# Design review of an antibody Fv against a Thoeris anti-defense 2-like protein

The site on this target, a Thoeris anti-defense 2-like domain-containing protein from Leptotrichiaceae, posed a problem of mixed chemistry. Its loops and strands set aromatic rings and valines among asparagines and charged side chains, so a binder had to cover nonpolar surface without stranding the polar groups beside it.

Target sequence: MTFSEAFTIIREDGAKAMRLPKWNNDVRVKVQNLDGTLCNTHPYLYVESRFGRVPWIPNYVELFAKEWEIV

Starting Fv: VH: QVQLQQSGAELMKPGASVKISCKSTGYTSTRLVMEWIKQRPGHGLEWIGEIRLAYGATNYNEKFKGKATFTADTSSNTAYMQLSSLTFEDSAVYYCARPNSRTMDYLAVYWGQGTSVTVSS VL: DIVMTQSPSSLSASLGGRVTITCKASQDIGKHVGWYQHRPGKGPRLLIHYASDLEPGIPSRFSGGGSGRDYSFNISNLEPEDIATYYCLQDYGLATFGGGTKLEIK

Co-folded model of the target and the binder:
Amino acid sequence: MTFSEAFTIIREDGAKAMRLPKWNNDVRVKVQNLDGTLCNTHPYLYVESRFGRVPWIPNYVELFAKEWEIV
Amino acid sequence: QVQLQQSGAELMKPGASVKISCKSTGYTSTRLVMEWIKQRPGHGLEWIGEIRLAYGATNYNEKFKGKATFTADTSSNTAYMQLSSLTFEDSAVYYCARPNSRTMDYLAVYWGQGTSVTVSS
Amino acid sequence: DIVMTQSPSSLSASLGGRVTITCKASQDIGKHVGWYQHRPGKGPRLLIHYASDLEPGIPSRFSGGGSGRDYSFNISNLEPEDIATYYCLQDYGLATFGGGTKLEIK
């Protein structure tokens, strides 16, 4: 699926994530939705991996990919 | 054109510690991960572990926990590996390597020239 | 730890010939395997990622395949510069190398 299709799914279901098939098995993109605290002022996308959680800064190869999967 | 420049050869005594540097030049990225690999004569290649330079997060092969310690200086894109309590079995060539930062796979594409560590009494 | 059992440990083959190297993983690794060449006096070089995908600039005489636990690597039309030790590496979890295969050309 496209980035747009995958993103729509994961922003509506916080239990889901998206990834490209050839990424390492532990790597996925998730949405951090607002949780009503002062620590989180806007939703954002982050990468979850064996390195922990960091804000996701996509590149154009990723944004224009058509192989996105929901996990 | 990414280049990895490692520090020079080290002659060490048992029980000492050594710190190897690896500087990445050319392309820089917050996705920069540095891998460390040991090549002991007759034993092939062993993966030691990895560090994400921007955030300092590390993962170690269990075999090397307590032996190897990774640090990084993000302002200079330099990764460091310290080997503690050196023994004869730590005599090897040590490589730093990094993946292509365009992708989220961690297979090393760029390799340093290697740093020889020799431990002898 | 995911163990990669690489076979054979050494090979001897003729110029223009073909060789096959295998790696068996201790669990399903979902094609998360790379193949490296380590020539004497040079650093290791990644040839193949994701089991079968050639790295840019690698000749098509190198190939890989497999799935699940069982992976293979092939060199056809052997050339003198192919004298090296070859390694599989899994990156499904924390990385581990296979034991290596020394290739000699007679």

All structures and outcomes were computed, with each verdict resting on a predicted interface and none on an experiment. HC and LC mark the binder's heavy and light chains, and numbering runs sequentially along each chain. Each trial mutated the parent, meaning the best design up to that point.

Trial 1. HC R102D reversed the charge of a CDR-H3 residue whose backbone hydrogen-bonded to target N59. The variant looked like a better binder in the prediction and became the parent. Aspartate kept the backbone bond, while LC H32 shifted from target N24 to K22 and some hydrogen bonds to N24 disappeared. These contacts did not explain the gain, though less positive charge may have suited a site with several basic residues.

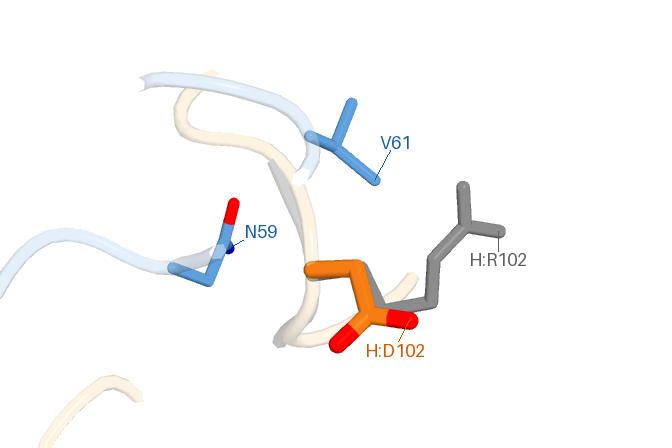
HC R102D beside target N59 and V61, with the old side chain in gray, the new one in orange and target residues in blue. Each close-up shows one of several predicted models, with close polar atoms joined by dashes; the description keeps to bonds found in a majority of the models.

Trial 2. HC E50F and HC N59Y put aromatic rings into CDR-H2, where E50 had formed a salt bridge with target R50 and touched target F51, and HC N59 had rested against R50. Predicted binding went sharply downward, and the parent stayed. The phenylalanine still met F51, but the salt bridge was gone and the tyrosine only grazed R50. Loss of the charge pair was the likely cause, although neither mutation was tried alone.

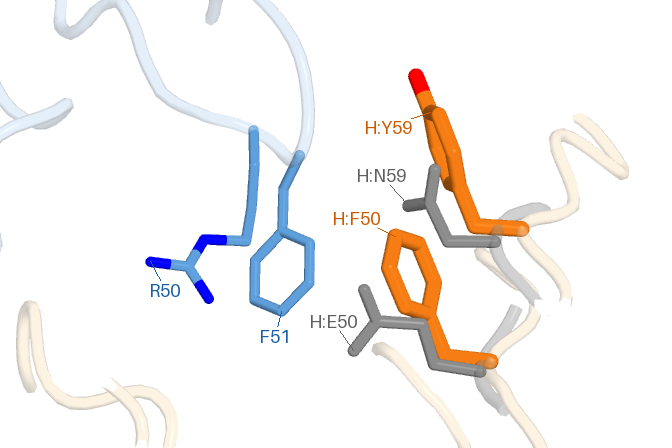
HC E50F and HC N59Y at target R50 and F51, with the old binder laid onto the new pose.

Trial 3. LC H32Y replaced a CDR-L1 histidine lying against target K22, and LC H49M changed a framework residue with no stable target contact. The pair had no clear effect on modelled binding and was dropped. The tyrosine hydrogen-bonded to the backbone of target W23 and covered W23, N24 and N25. Why these added contacts brought no benefit was unclear.

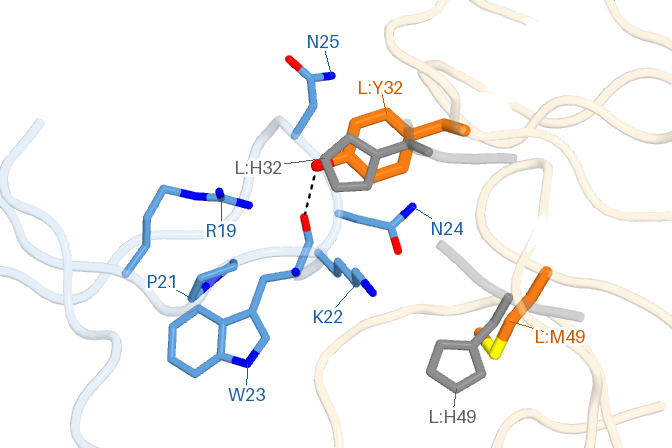
LC H32Y and LC H49M, with target R19 and P21 through N25.

Trial 4. HC Y55H altered the CDR-H2 ring that leaned on target V54. The variant looked like neither a better nor a worse binder in the model, so the parent was retained. Histidine made the same contact, suggesting that a smaller, more polar ring sufficed.

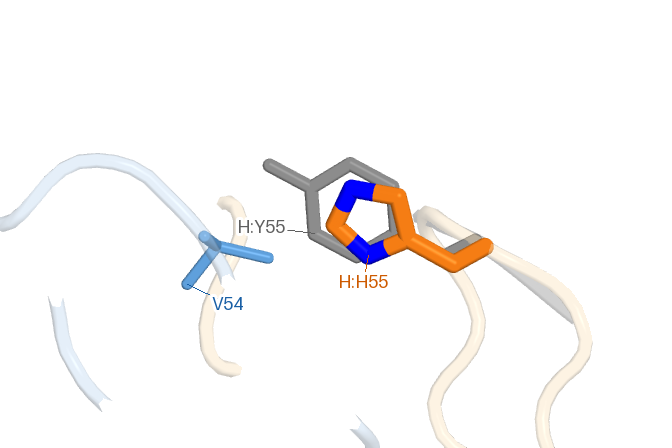
HC Y55H beside target V54.

Trial 5. HC M104E came with LC G93R. The CDR-H3 methionine had nestled against target W23, V27 and V47 and made a main-chain hydrogen bond with N24, while the CDR-L3 glycine had only brushed target N24 and R50. The direction of predicted binding was downward, and the pair was rejected. Glutamate lost V47 but kept the other contacts, and the arginine found no lasting partner. A carboxylate was probably costly on this nonpolar patch, though the arginine may have contributed.

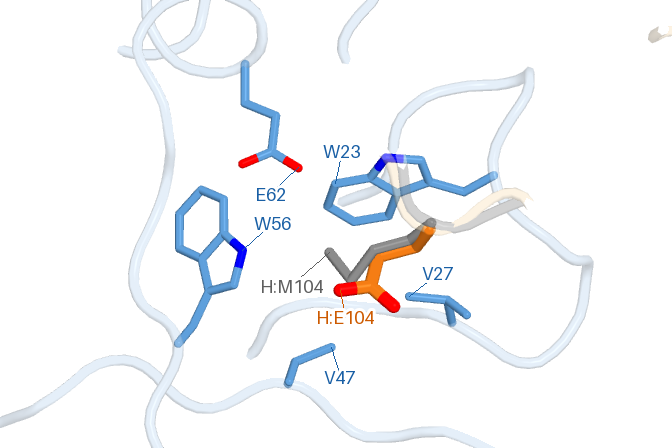
HC M104E among target W23, V27, V47, W56 and E62.

Trial 6. HC V33I enlarged a CDR-H1 residue touching target F51, and HC M104G removed the side chain from target W23, V27 and V47. The combination was computed to be unfavorable and was not kept. Isoleucine still reached F51, while glycine held only the main-chain bond to target N24. HC T103 moved onto W23 and V47 and bonded to target W56, but apparently could not replace the methionine.

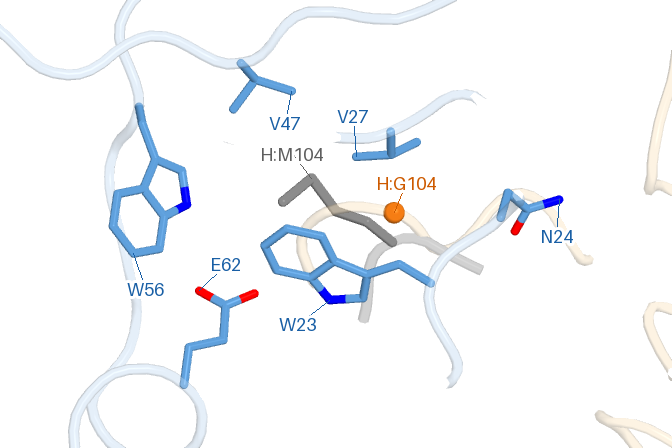
HC M104G with target W23, N24, V27, V47, W56 and E62.

Trial 7. HC Y55T shortened the residue on target V54, and LC L94Y replaced a CDR-L3 leucine lying against target R50. The variant looked about equal to the parent in predicted binding and was set aside. Threonine let go of V54, the tyrosine stayed on R50, and new hydrogen bonds joined LC H32 to target P21 and LC G93 to R50. Either the V54 contact mattered little or the gains offset its loss.

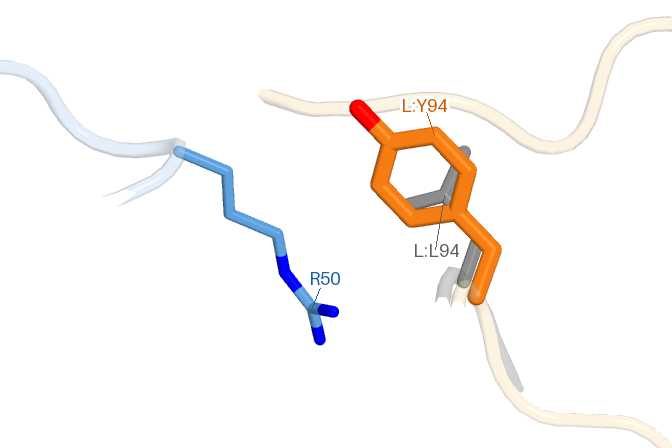
LC L94Y beside target R50.

Trial 8. HC R31D reversed the charge of a CDR-H1 arginine that had paired with target E62 and hydrogen-bonded to the backbone of I57. LC Y50I replaced a CDR-L2 ring resting on target P21 and K22. Computed binding fell steeply, and the parent stood. The complex could not be placed reliably, so new contacts were unknown. Repulsion between the aspartate and E62 was plausible, but could not be separated from loss of the ring.

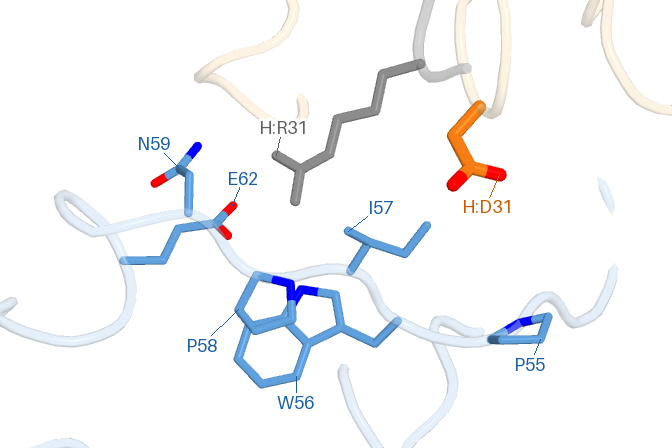
HC R31D with target P55 through N59 and E62.

Trial 9. LC E55Q neutralized a CDR-L2 residue that had no persistent contact with the target. It had essentially no predicted effect and was not carried forward. Glutamine also stayed clear of the target, which probably explained the indifference.

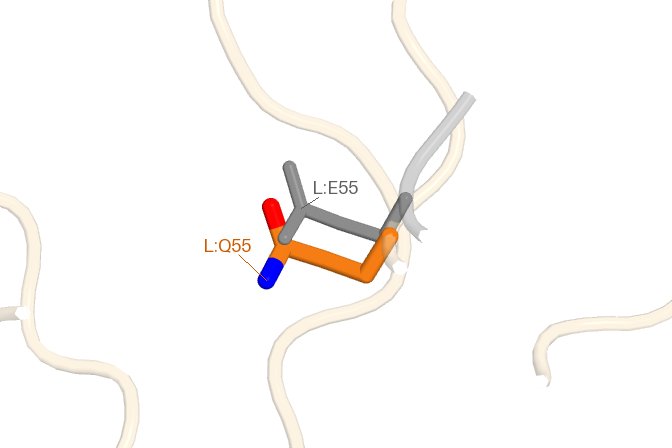
LC E55Q, with no target residue near enough to be drawn.

Trial 10. HC M104Y put an aromatic ring in place of the methionine on target W23, V27 and V47. The modelled variant looked like a stronger binder and became the parent. Tyrosine preserved those contacts and the main-chain bond to target N24, and also reached W56. Its broad, rigid ring probably filled the tryptophan-lined patch more completely.

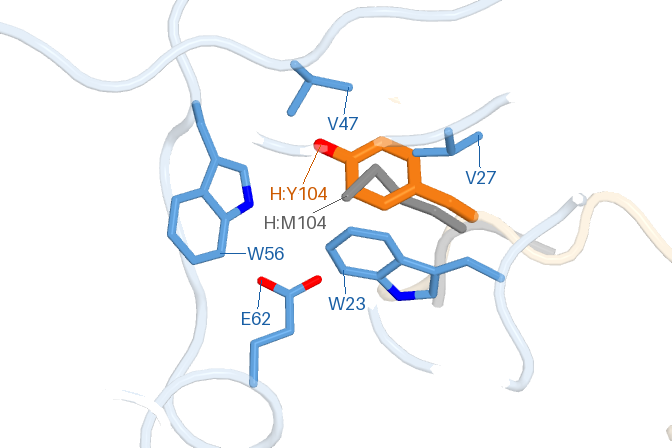
HC M104Y among target W23, V27, V47, W56 and E62.

Trial 11. HC N59S trimmed a residue touching target R50, and LC D91Q changed a CDR-L3 residue whose backbone bonded to target N24. Predicted binding moved in neither direction, leaving the parent in place. Serine only skimmed target R50 and F51, and glutamine kept the backbone bond. Neither original side chain seemed essential.

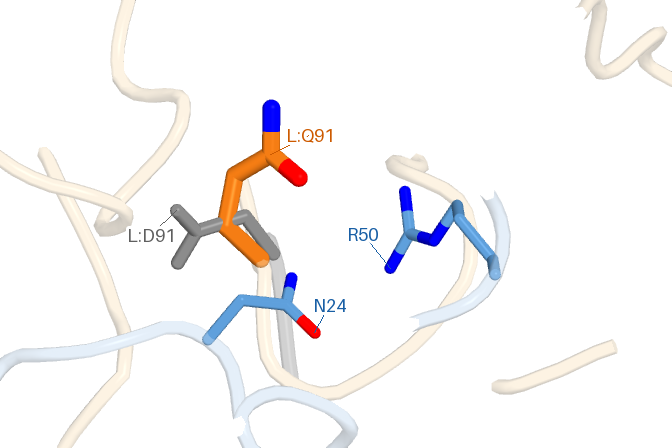
LC D91Q with target N24 and R50.

Trial 12. HC V33W placed a bulky indole where valine had met target F51. The mutation was predicted to be strongly unfavorable and was discarded. Tryptophan still touched F51, but HC N59 lost target R50 and LC H32 slid from target K22 to N24. Despite new hydrogen bonds elsewhere, these shifts suggested that the ring was too large and disturbed the overall fit.

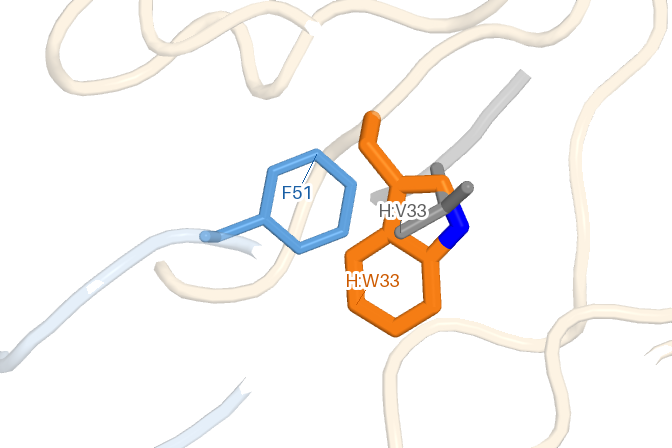
HC V33W beside target F51.

Trial 13. HC R52L replaced a CDR-H2 arginine lying on target F51, and LC H32Y again replaced the histidine on target K22. The variant looked like a better binder by computation, and both mutations entered the parent. Leucine kept the F51 contact, while tyrosine covered target W23, N24 and N25 and hydrogen-bonded to R19 and the W23 backbone. HC Y55 gained target P55, and LC L94 lost target R50. An uncharged leucine plausibly suited the phenyl ring, but trial 3 had used a different parent and partner mutation, so the credit could not be divided.

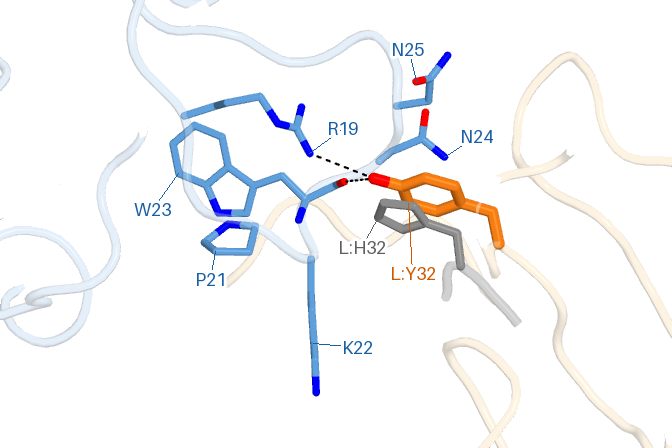
LC H32Y with target R19 and P21 through N25.

Trial 14. HC E50L removed the acid that paired with target R50 and touched F51, and HC Y104D replaced the ring on target W23, V27, V47 and W56. Expected binding dropped far below that of the parent, which was kept. No trustworthy arrangement of the complex emerged. A broken salt bridge and a charge facing nonpolar surface could both have contributed, in line with trials 2 and 5.

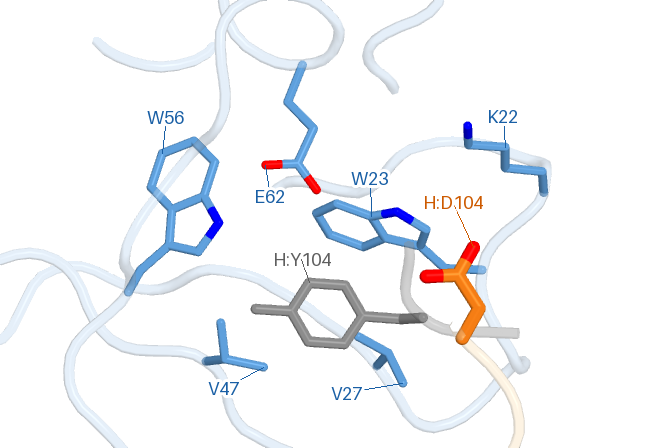
HC Y104D with target K22, W23, V27, V47, W56 and E62.

Trial 15. HC Y104N alone exchanged that same ring for a small amide. The change was unfavorable in the prediction, and tyrosine stayed. Asparagine retained target W23, V27 and the main-chain bond to N24, but lost V47 and W56. Even without a charge, a short polar residue appeared to cover too little of the patch.

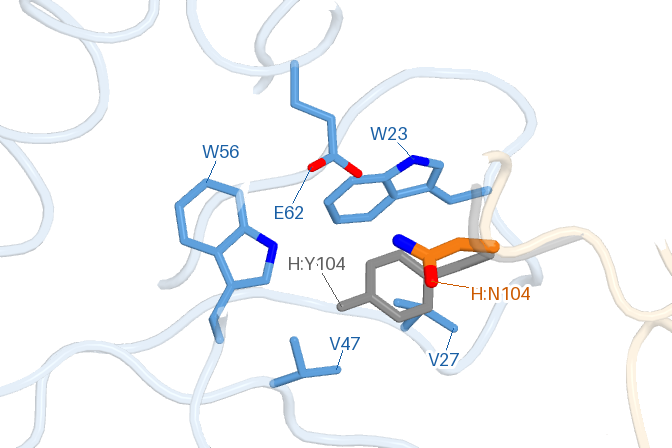
HC Y104N among target W23, V27, V47, W56 and E62.

Trial 16. LC Y32L removed the ring that engaged target R19, W23, N24 and N25, and LC Y92S removed a CDR-L3 ring resting on N25. The variant looked like a weaker binder in the model and was dropped. Leucine touched only N24 and N25, serine hydrogen-bonded to N25, and HC Y106 lost target V27. Reduced aromatic cover and the missing LC Y32 hydroxyl were likely causes, though neither mutation was isolated.

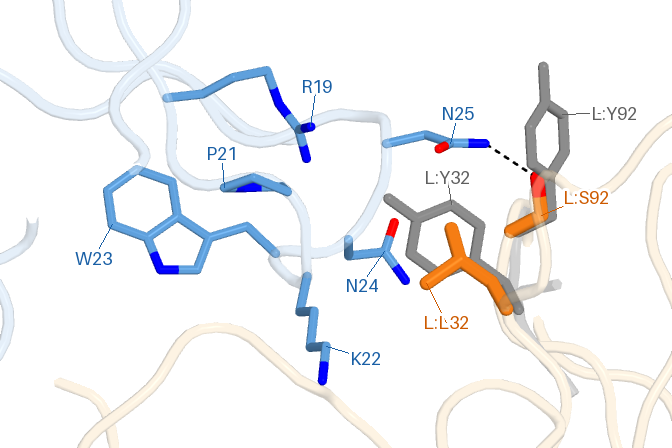
LC Y32L and LC Y92S with target R19 and P21 through N25.

Trial 17. HC D105E lengthened a CDR-H3 acid that had no steady hold on the target, and LC D91Y replaced the aspartate whose backbone bonded to target N24. Predicted binding moved upward, and both were adopted. Glutamate lay against target K22 without a defined salt bridge, tyrosine kept the N24 bond, and the LC Y92 backbone gained a hydrogen bond to target R50. Longer reach toward the lysine or a resettled CDR-L3 could have accounted for the gain.

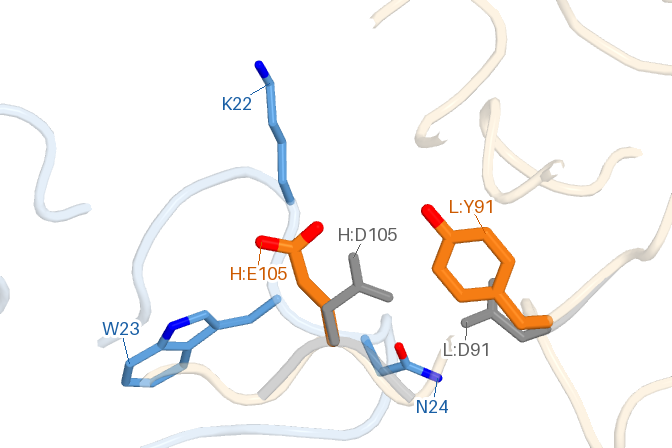
LC D91Y and HC D105E with target K22, W23 and N24.

The trial 17 design was the best overall, carrying HC R52L, R102D, M104Y and D105E with LC H32Y and D91Y. Its interface was modelled with confidence, and it was predicted to bind far better than the starting Fv.

Final Fv: VH: QVQLQQSGAELMKPGASVKISCKSTGYTSTRLVMEWIKQRPGHGLEWIGEILLAYGATNYNEKFKGKATFTADTSSNTAYMQLSSLTFEDSAVYYCARPNSDTYEYLAVYWGQGTSVTVSS VL: DIVMTQSPSSLSASLGGRVTITCKASQDIGKYVGWYQHRPGKGPRLLIHYASDLEPGIPSRFSGGGSGRDYSFNISNLEPEDIATYYCLQYYGLATFGGGTKLEIK

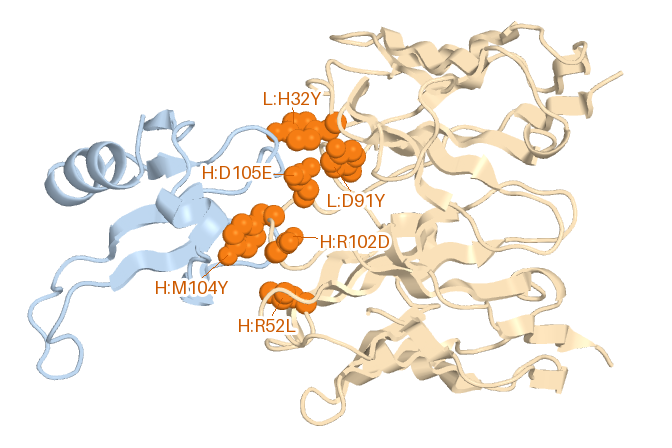
The whole final complex, with the target in pale blue, the binder in pale orange and side chains that differ from the start as orange spheres.

The predictions favored a large aromatic residue at HC 104, spanning target W23, V27, V47 and W56, and aspartate over arginine at HC 102. Single mutations supported both preferences. Paired mutations pointed, less directly, to keeping HC E50 opposite target R50, HC R31 opposite target E62, and tyrosines at LC 32, 50 and 92 along the target loop from K22 to N25. HC L52 on target F51, HC E105 on target K22 and LC Y91 each belonged to a favorable pair, while HC 55 and LC 55 tolerated change. The modelled results argued against small or acidic residues at HC 104, tryptophan in place of the compact valine at HC 33, and breaking the salt bridges at HC 31 or HC 50.